# Fitting a nanobody to a TerB family tellurite resistance protein

The surface this nanobody covers on its target, a TerB family tellurite resistance protein, combines a helical face with neighboring loops. Both offer hydrophobic side chains bordered by polar and charged ones.

Target sequence: MLYQLQKLSEEERIAVQQSPVWVTLLIACADHDIDESEIDRAKEIVHIKSFATQNDVKHLYKDLDSHIDQEIDNALRSLPANGNERLVLLEEHIAKLNNILPKLDSTYASQLYDSLLSLAVSVAQSEGGIFGIQRISLYEKQYIHLPMLHKP

Starting nanobody: QVQLQESGGGLVQAGGSLRLSCTTSGFTSIFYVDSWFRQAPGEEREFVGAIQELIDSTDYADSVEGRFTISRDNAKNTFYLQMNSLKTEDTAVYYCARLDILLVSGDPEEDDYVWGQGTQVTVSS

In silico complex, binder last:
Amino acid sequence: MLYQLQKLSEEERIAVQQSPVWVTLLIACADHDIDESEIDRAKEIVHIKSFATQNDVKHLYKDLDSHIDQEIDNALRSLPANGNERLVLLEEHIAKLNNILPKLDSTYASQLYDSLLSLAVSVAQSEGGIFGIQRISLYEKQYIHLPMLHKP
Amino acid sequence: QVQLQESGGGLVQAGGSLRLSCTTSGFTSIFYVDSWFRQAPGEEREFVGAIQELIDSTDYADSVEGRFTISRDNAKNTFYLQMNSLKTEDTAVYYCARLDILLVSGDPEEDDYVWGQGTQVTVSS
């Protein structure tokens, strides 16, 4: 169990551990279709974050990286086929963190929040550095600031 | 209200180094792309490089890659252009610019940026 999450219930800890998957799918499903290329991009980003992150959030990404294919598959199967209903549930999953982040060390909570924002933007932008800005759709711009998640 | 202010320009010999600073104020977003552009006399303004604040991603024009580095110091609300191995063709007015990615549709246009006033860099042989 990750040290920063040790005070959480099992259910709360799972919500934190799954949050990068929910953020990935929020962006990948933003236009009501499932964007497989953004899902593949998210797997790459999680892998990079598992070794490049300079704080304790690294360990969350290390754990996820080891089974991300299964976690994404399980998450997709749990979601309805209707695009709008799917987005509502994705927002609800992410919003669970609003009651959890205040229970965490304040520095860790801020780092986790920033990391989820970074993941959302990186998934939406695809590869290409600055020139990838034009690839962020209007649908995705509604979500990349994670409006359902309160800044801790 | 929102402002960008460059500093650090000047005269330097070829092969030398110079660091430009851009101090930002009045901004409230975190979804910025911070850029450096330059304009030599009689030429159009050209892209030099950019850093995307939230994800710390950088991109550079081919003509400066490997020689120039963009960095930031959030505590000072400042981003920098470190210029090494300067050449006479690097002589230009350098501008810093900021773009909020949430406010732009499609390709960024000149009007989408907030611009600084420019600082002269002169590289002598």

All structures here are predicted, and the binding outcomes are computed from them rather than measured. Numbering runs sequentially along each chain, without an antibody scheme. The starting nanobody is the first lead.

## Design 1: Q52H/D59M

In CDR2, Q52 hydrogen-bonds to target Q125 and D59 rests against target F131. Does Q52H/D59M bind better or worse than the current lead?

Prediction: Far worse, with no reliable placement on the target. Losing the hydrogen bond may contribute, but the two effects cannot be separated.

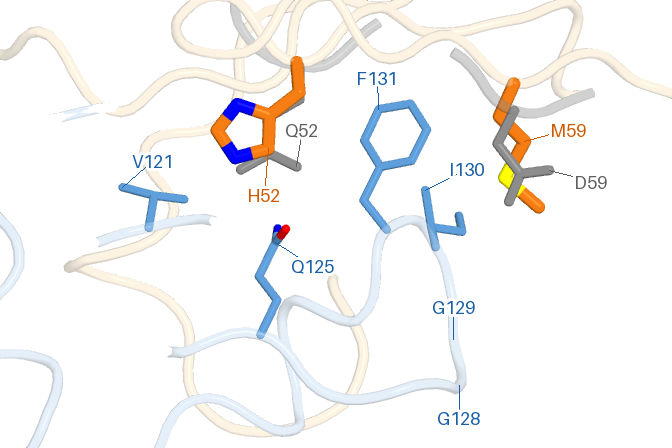
Q52H/D59M near target Q125, I130 and F131, with old side chains gray, new ones orange and target residues blue. Here and below, any dashes link polar atoms that lie close in one sampled model; the discussion ignores those that don't recur across predictions.

## Design 2: G106E/E110L

In CDR3, G106 grazes target Q134, while E110 has no lasting contact. Does G106E/E110L give the target a stronger partner?

Prediction: Yes, a stronger partner, and it becomes the lead. The binder shifts, bringing L110 and framework F37 against target F131, and I30 and F31 against target L117, while some contacts with target I130 and I133 disappear. E106 only skims the target around R135. Leucine plausibly suits the aromatic ring of F131 better than glutamate, though neither mutation is tested alone.

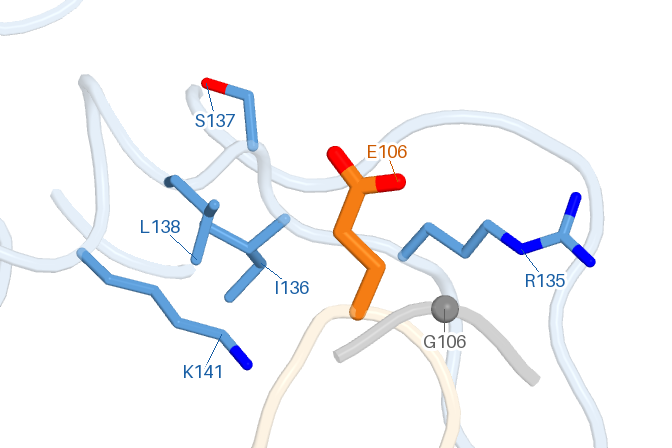
G106E beside target R135, L138 and K141.

## Design 3: F31V/L54I

F31 in CDR1 nestles among target L117, V121, I144 and H145. L54 in CDR2 contacts target L117, S118 and V121, with a backbone hydrogen bond to S118. Is F31V/L54I an improvement or a regression?

Prediction: A regression. In a shifted pose, V31 reaches only target S118 and V121, I54 makes glancing contacts, and binder V104 loses its backbone hydrogen bond to target K141. Valine is probably too small to span the patch phenylalanine covers, although L54I may contribute.

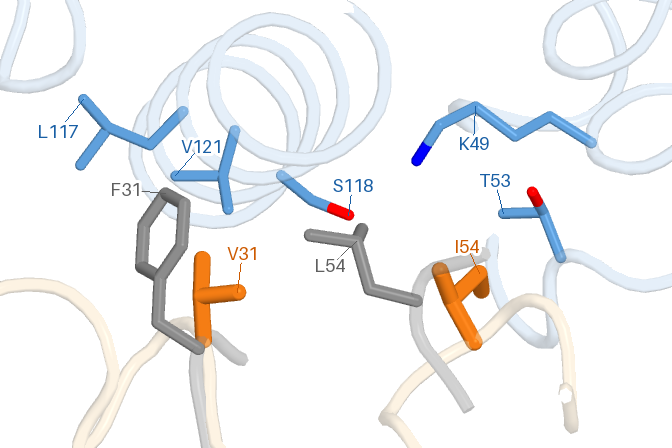
F31V/L54I near target L117, S118 and V121, with the old binder overlaid on the new pose.

## Design 4: F31Q/E106D

Binder F31 bridges target L117, V121, I144 and H145, while E106 lightly touches the target near R135. Does F31Q/E106D bind more tightly?

Prediction: No, binding is far weaker, and no dependable pose emerges. Polar glutamine is likely a poor substitute for a ring on this largely hydrophobic patch, but shortening residue 106 could also matter.

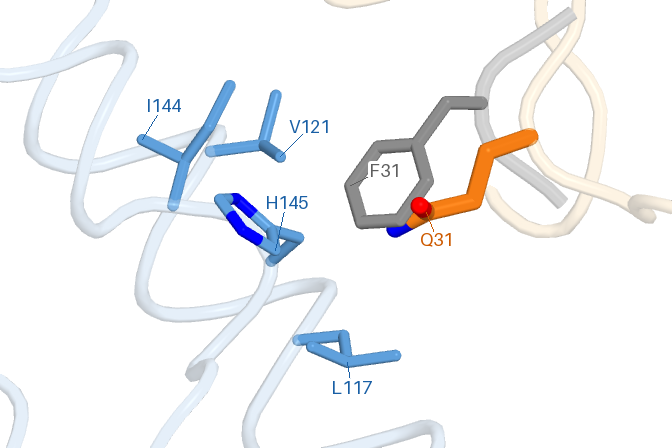
F31Q, overlaid on the earlier pose, among target L117, V121, I144 and H145.

## Design 5: I30R

I30 in CDR1 lies against target L117. Does I30R bind better or worse?

Prediction: Better, and I30R is carried forward. R30 forms a salt bridge with target D114, and binder E106 gains packing and a hydrogen bond to the backbone at target L138. Arginine's long, positive side chain appears well suited to the acidic edge of the hydrophobic patch.

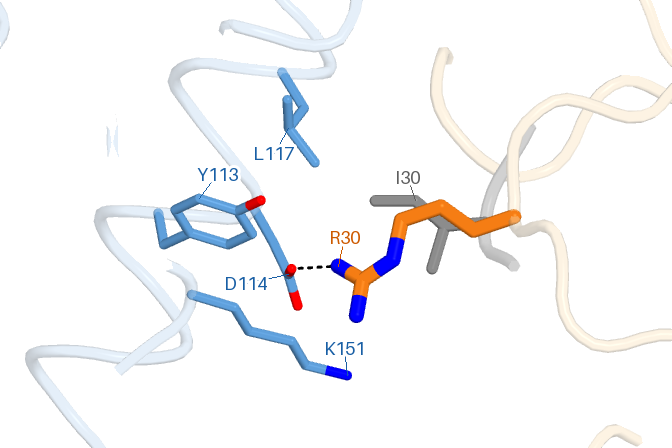
I30R beside target Y113, D114 and L117.

## Design 6: L54H/D59L

Binder L54 sits on target L117, S118 and V121, and D59 now meets target G132. Does L54H/D59L make a stronger partner?

Prediction: No, a much weaker one, without a convincing bound arrangement. Histidine may be too polar for leucine's place on the helix, though D59L could share the blame.

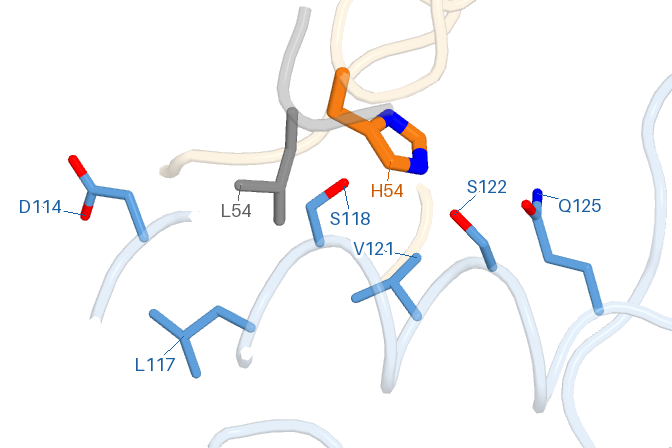
L54H near target L117, S118 and V121.

## Design 7: E106F

In the current lead, E106 forms a salt bridge with target R135, contacts target S137 and L138, and hydrogen-bonds to the L138 backbone. Is E106F an improvement or a regression?

Prediction: A large regression. F106 keeps only the packing against L138, and binder S105 loses its backbone hydrogen bond to target K141. A rigid aromatic ring may fit poorly at this mostly polar edge.

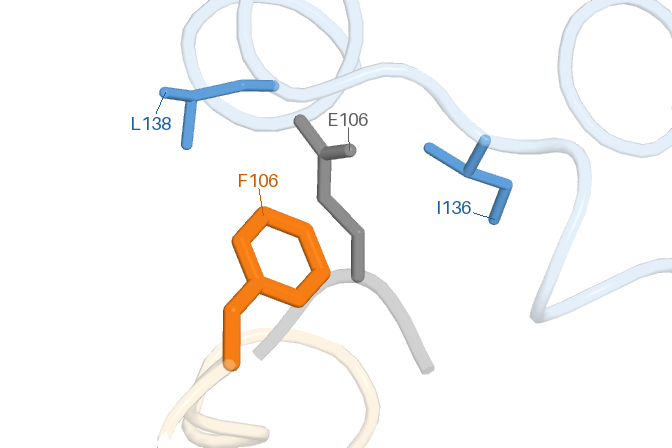
E106F near target I136 and L138, with the old binder overlaid on the new pose.

## Design 8: F31V/Y113F

Binder F31 covers the patch around target V121 and I144, while Y113 in CDR3 leans on target F131. Does F31V/Y113F bind more tightly?

Prediction: No, binding is far weaker, and the pose is uncertain. Y113F removes only a hydroxyl, so suspicion falls on losing the F31 ring again, although that change is not isolated.

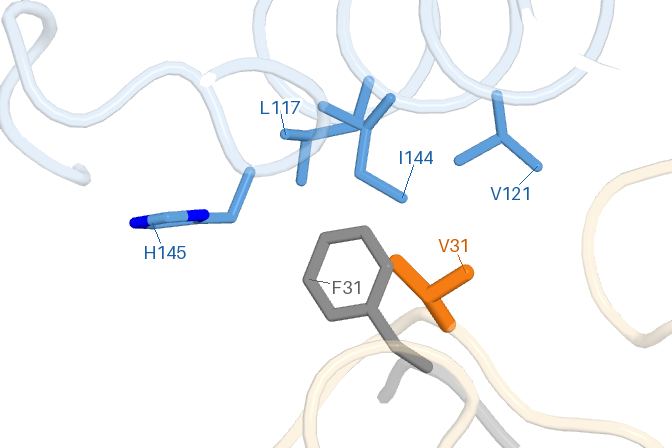
F31V among target L117, V121, I144 and H145.

## Design 9: L54I/D107E

Binder L54 contacts target L117, S118 and V121, and D107 in CDR3 just reaches target R135. Does L54I/D107E bind better or worse?

Prediction: Neither; it is about the same, so the lead stays. I54 retains L117, V121 and the backbone hydrogen bond to S118, while the longer E107 forms a salt bridge with R135 for no net gain. Isoleucine seems acceptable here, pointing toward F31V as the trouble in design 3.

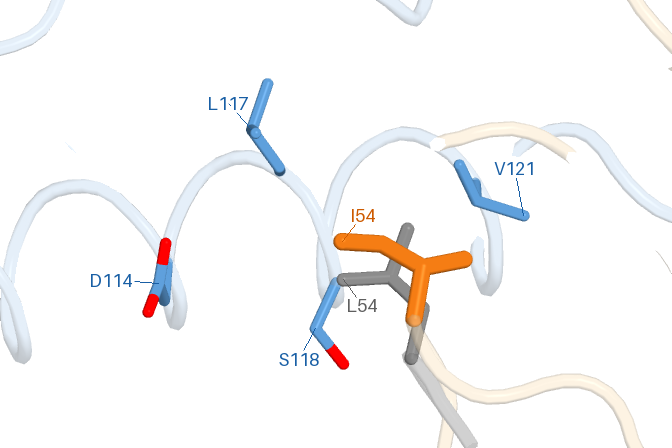
L54I against target L117, S118 and V121.

## Design 10: V33I/S105Y

V33 in CDR1 touches target I133, and S105 in CDR3 makes a backbone hydrogen bond to target K141. Does V33I/S105Y give the target a stronger partner?

Prediction: No, an equivalent one, and it is not kept. I33 adds target I130, and Y105 settles on target L138 in place of the K141 bond, while binder E106 loses its hold on target S137 and L138. Gains and losses may cancel.

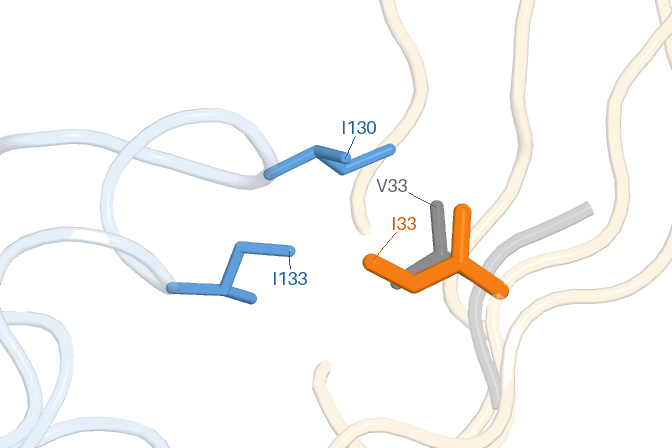
V33I beside target I130 and I133.

## Design 11: E106R

Binder E106 pairs with target R135 and lies along target S137 and L138. Is the charge reversal E106R an improvement or a regression?

Prediction: Neither; it performs on par, and the lead is unchanged. R106 merely brushes target Q134, while binder V33, A50 and Q52 gain contact with target I130. The salt bridge thus seems dispensable, perhaps because packing elsewhere compensates.

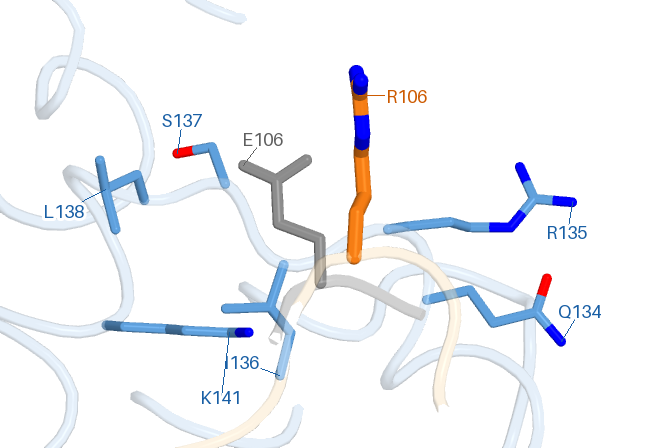
E106R near target Q134, R135 and L138.

## Design 12: V33I/E106Y

Binder V33 rests on target I133, and E106 engages target R135, S137 and L138. Does V33I/E106Y bind more tightly?

Prediction: No, binding is much weaker. I33 again adds target I130, but the pose shifts, Y106 lies against target K141, and binder F31 loses target I144. Since V33I is tolerated in design 10, another aromatic ring at 106 is the likelier cause.

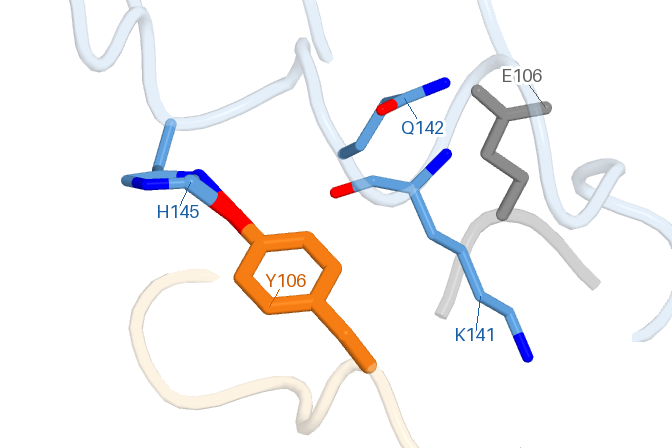
E106Y near target K141, Q142 and H145, with the old binder overlaid on the new pose.

## Design 13: L99I/L103D

Neither L99 nor L103 in CDR3 touches the target consistently. Does L99I/L103D bind better or worse?

Prediction: Better, and both mutations join the lead. I99 only grazes target I133, and D103 makes no steady contact. Elsewhere, binder D107 and P108 gain target I130, and P108 gains target F131, while binder I55 and E106 lose some contacts. CDR3 may settle differently, but the mutated residues' own contacts do not explain the gain.

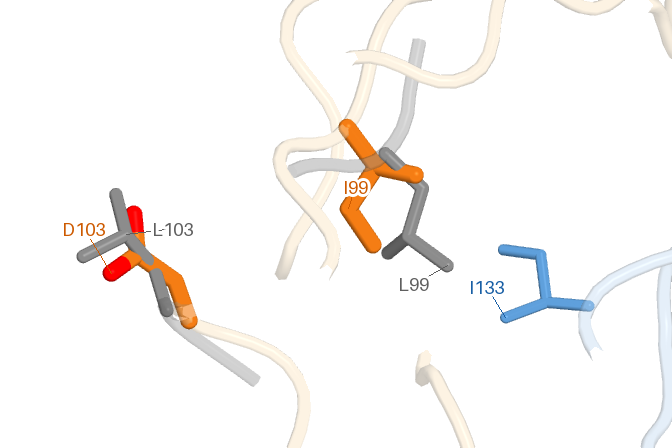
L99I/L103D with target I133.

## Design 14: D34N

D34 in CDR1 has no persistent target contact. Does removing its charge with D34N make a stronger partner?

Prediction: No, an equivalent one, so D34 stays. N34 also lacks a steady contact, which probably explains why the charge matters little.

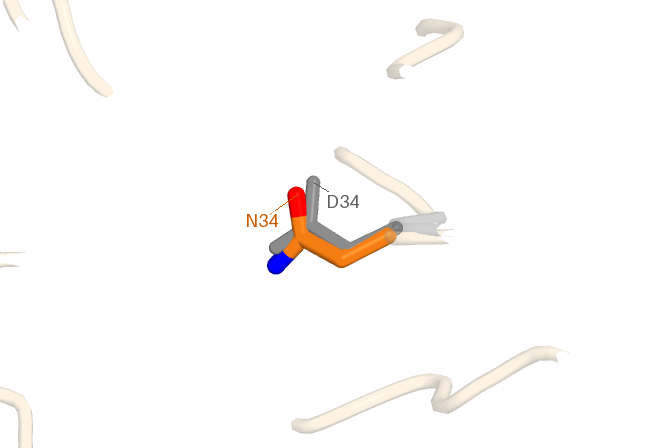
D34N, with no target residue close enough to draw.

## Design 15: L102V

L102 in CDR3 presses against target I144 and H145. Is L102V an improvement or a regression?

Prediction: A regression. V102 keeps I144 but loses H145. Despite some new contacts elsewhere, binder D107 also loses target I130, and P108 loses target F131. Leucine's extra reach probably helps seat CDR3.

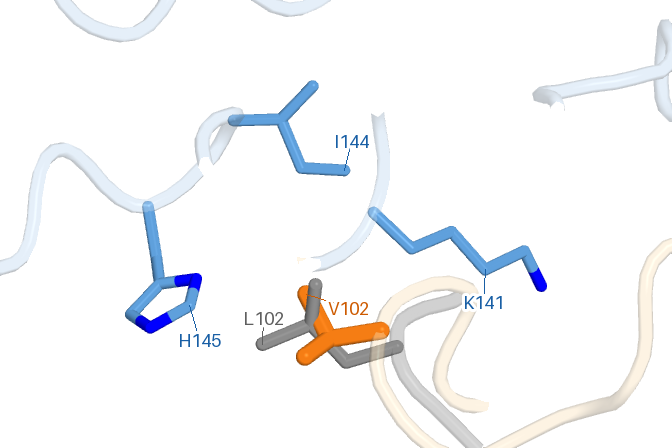
L102V beside target K141, I144 and H145.

## The final lead

Design 13 is the best overall. It carries I30R/L99I/L103D/G106E/E110L and is predicted to bind far better than the starting nanobody.

Final sequence: QVQLQESGGGLVQAGGSLRLSCTTSGFTSRFYVDSWFRQAPGEEREFVGAIQELIDSTDYADSVEGRFTISRDNAKNTFYLQMNSLKTEDTAVYYCARIDILDVSEDPELDDYVWGQGTQVTVSS

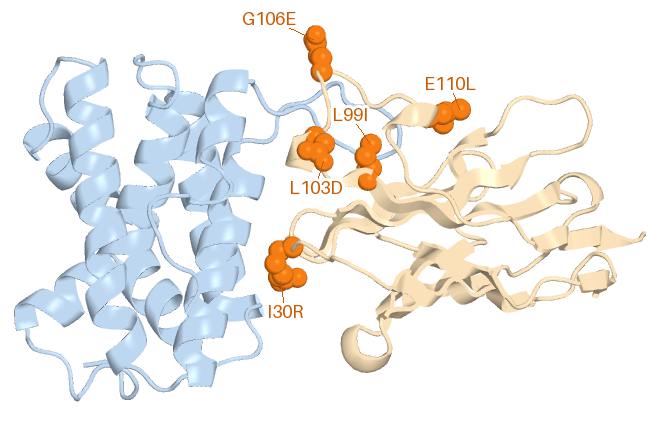
The final complex, with the target pale blue, the binder pale orange and side chains that differ from the start as orange spheres.

## What this target wants from a binder

The predictions favor hydrophobic coverage of two areas. On the patch formed by target L117, V121, I144 and H145, they favor a large ring at binder position 31, aliphatic side chains at 54 and 55, and leucine's reach at 102. Around target I130, F131 and I133, they favor a nonpolar and aromatic cradle, here binder V33, F37, F47, P108, L110 and Y113.

At the edges, arginine at binder position 30, facing target D114, gives the clearest predicted gain from a single mutation. Binder D107 pairs with target R135, and binder L54 and V104 make backbone hydrogen bonds to target S118 and K141, respectively.

The predictions argue against aromatic residues at binder position 106 and against shortening L102. Small or polar replacements for F31 also fare poorly, as do Q52H/D59M and L54H/D59L, though all of that evidence comes from paired mutations.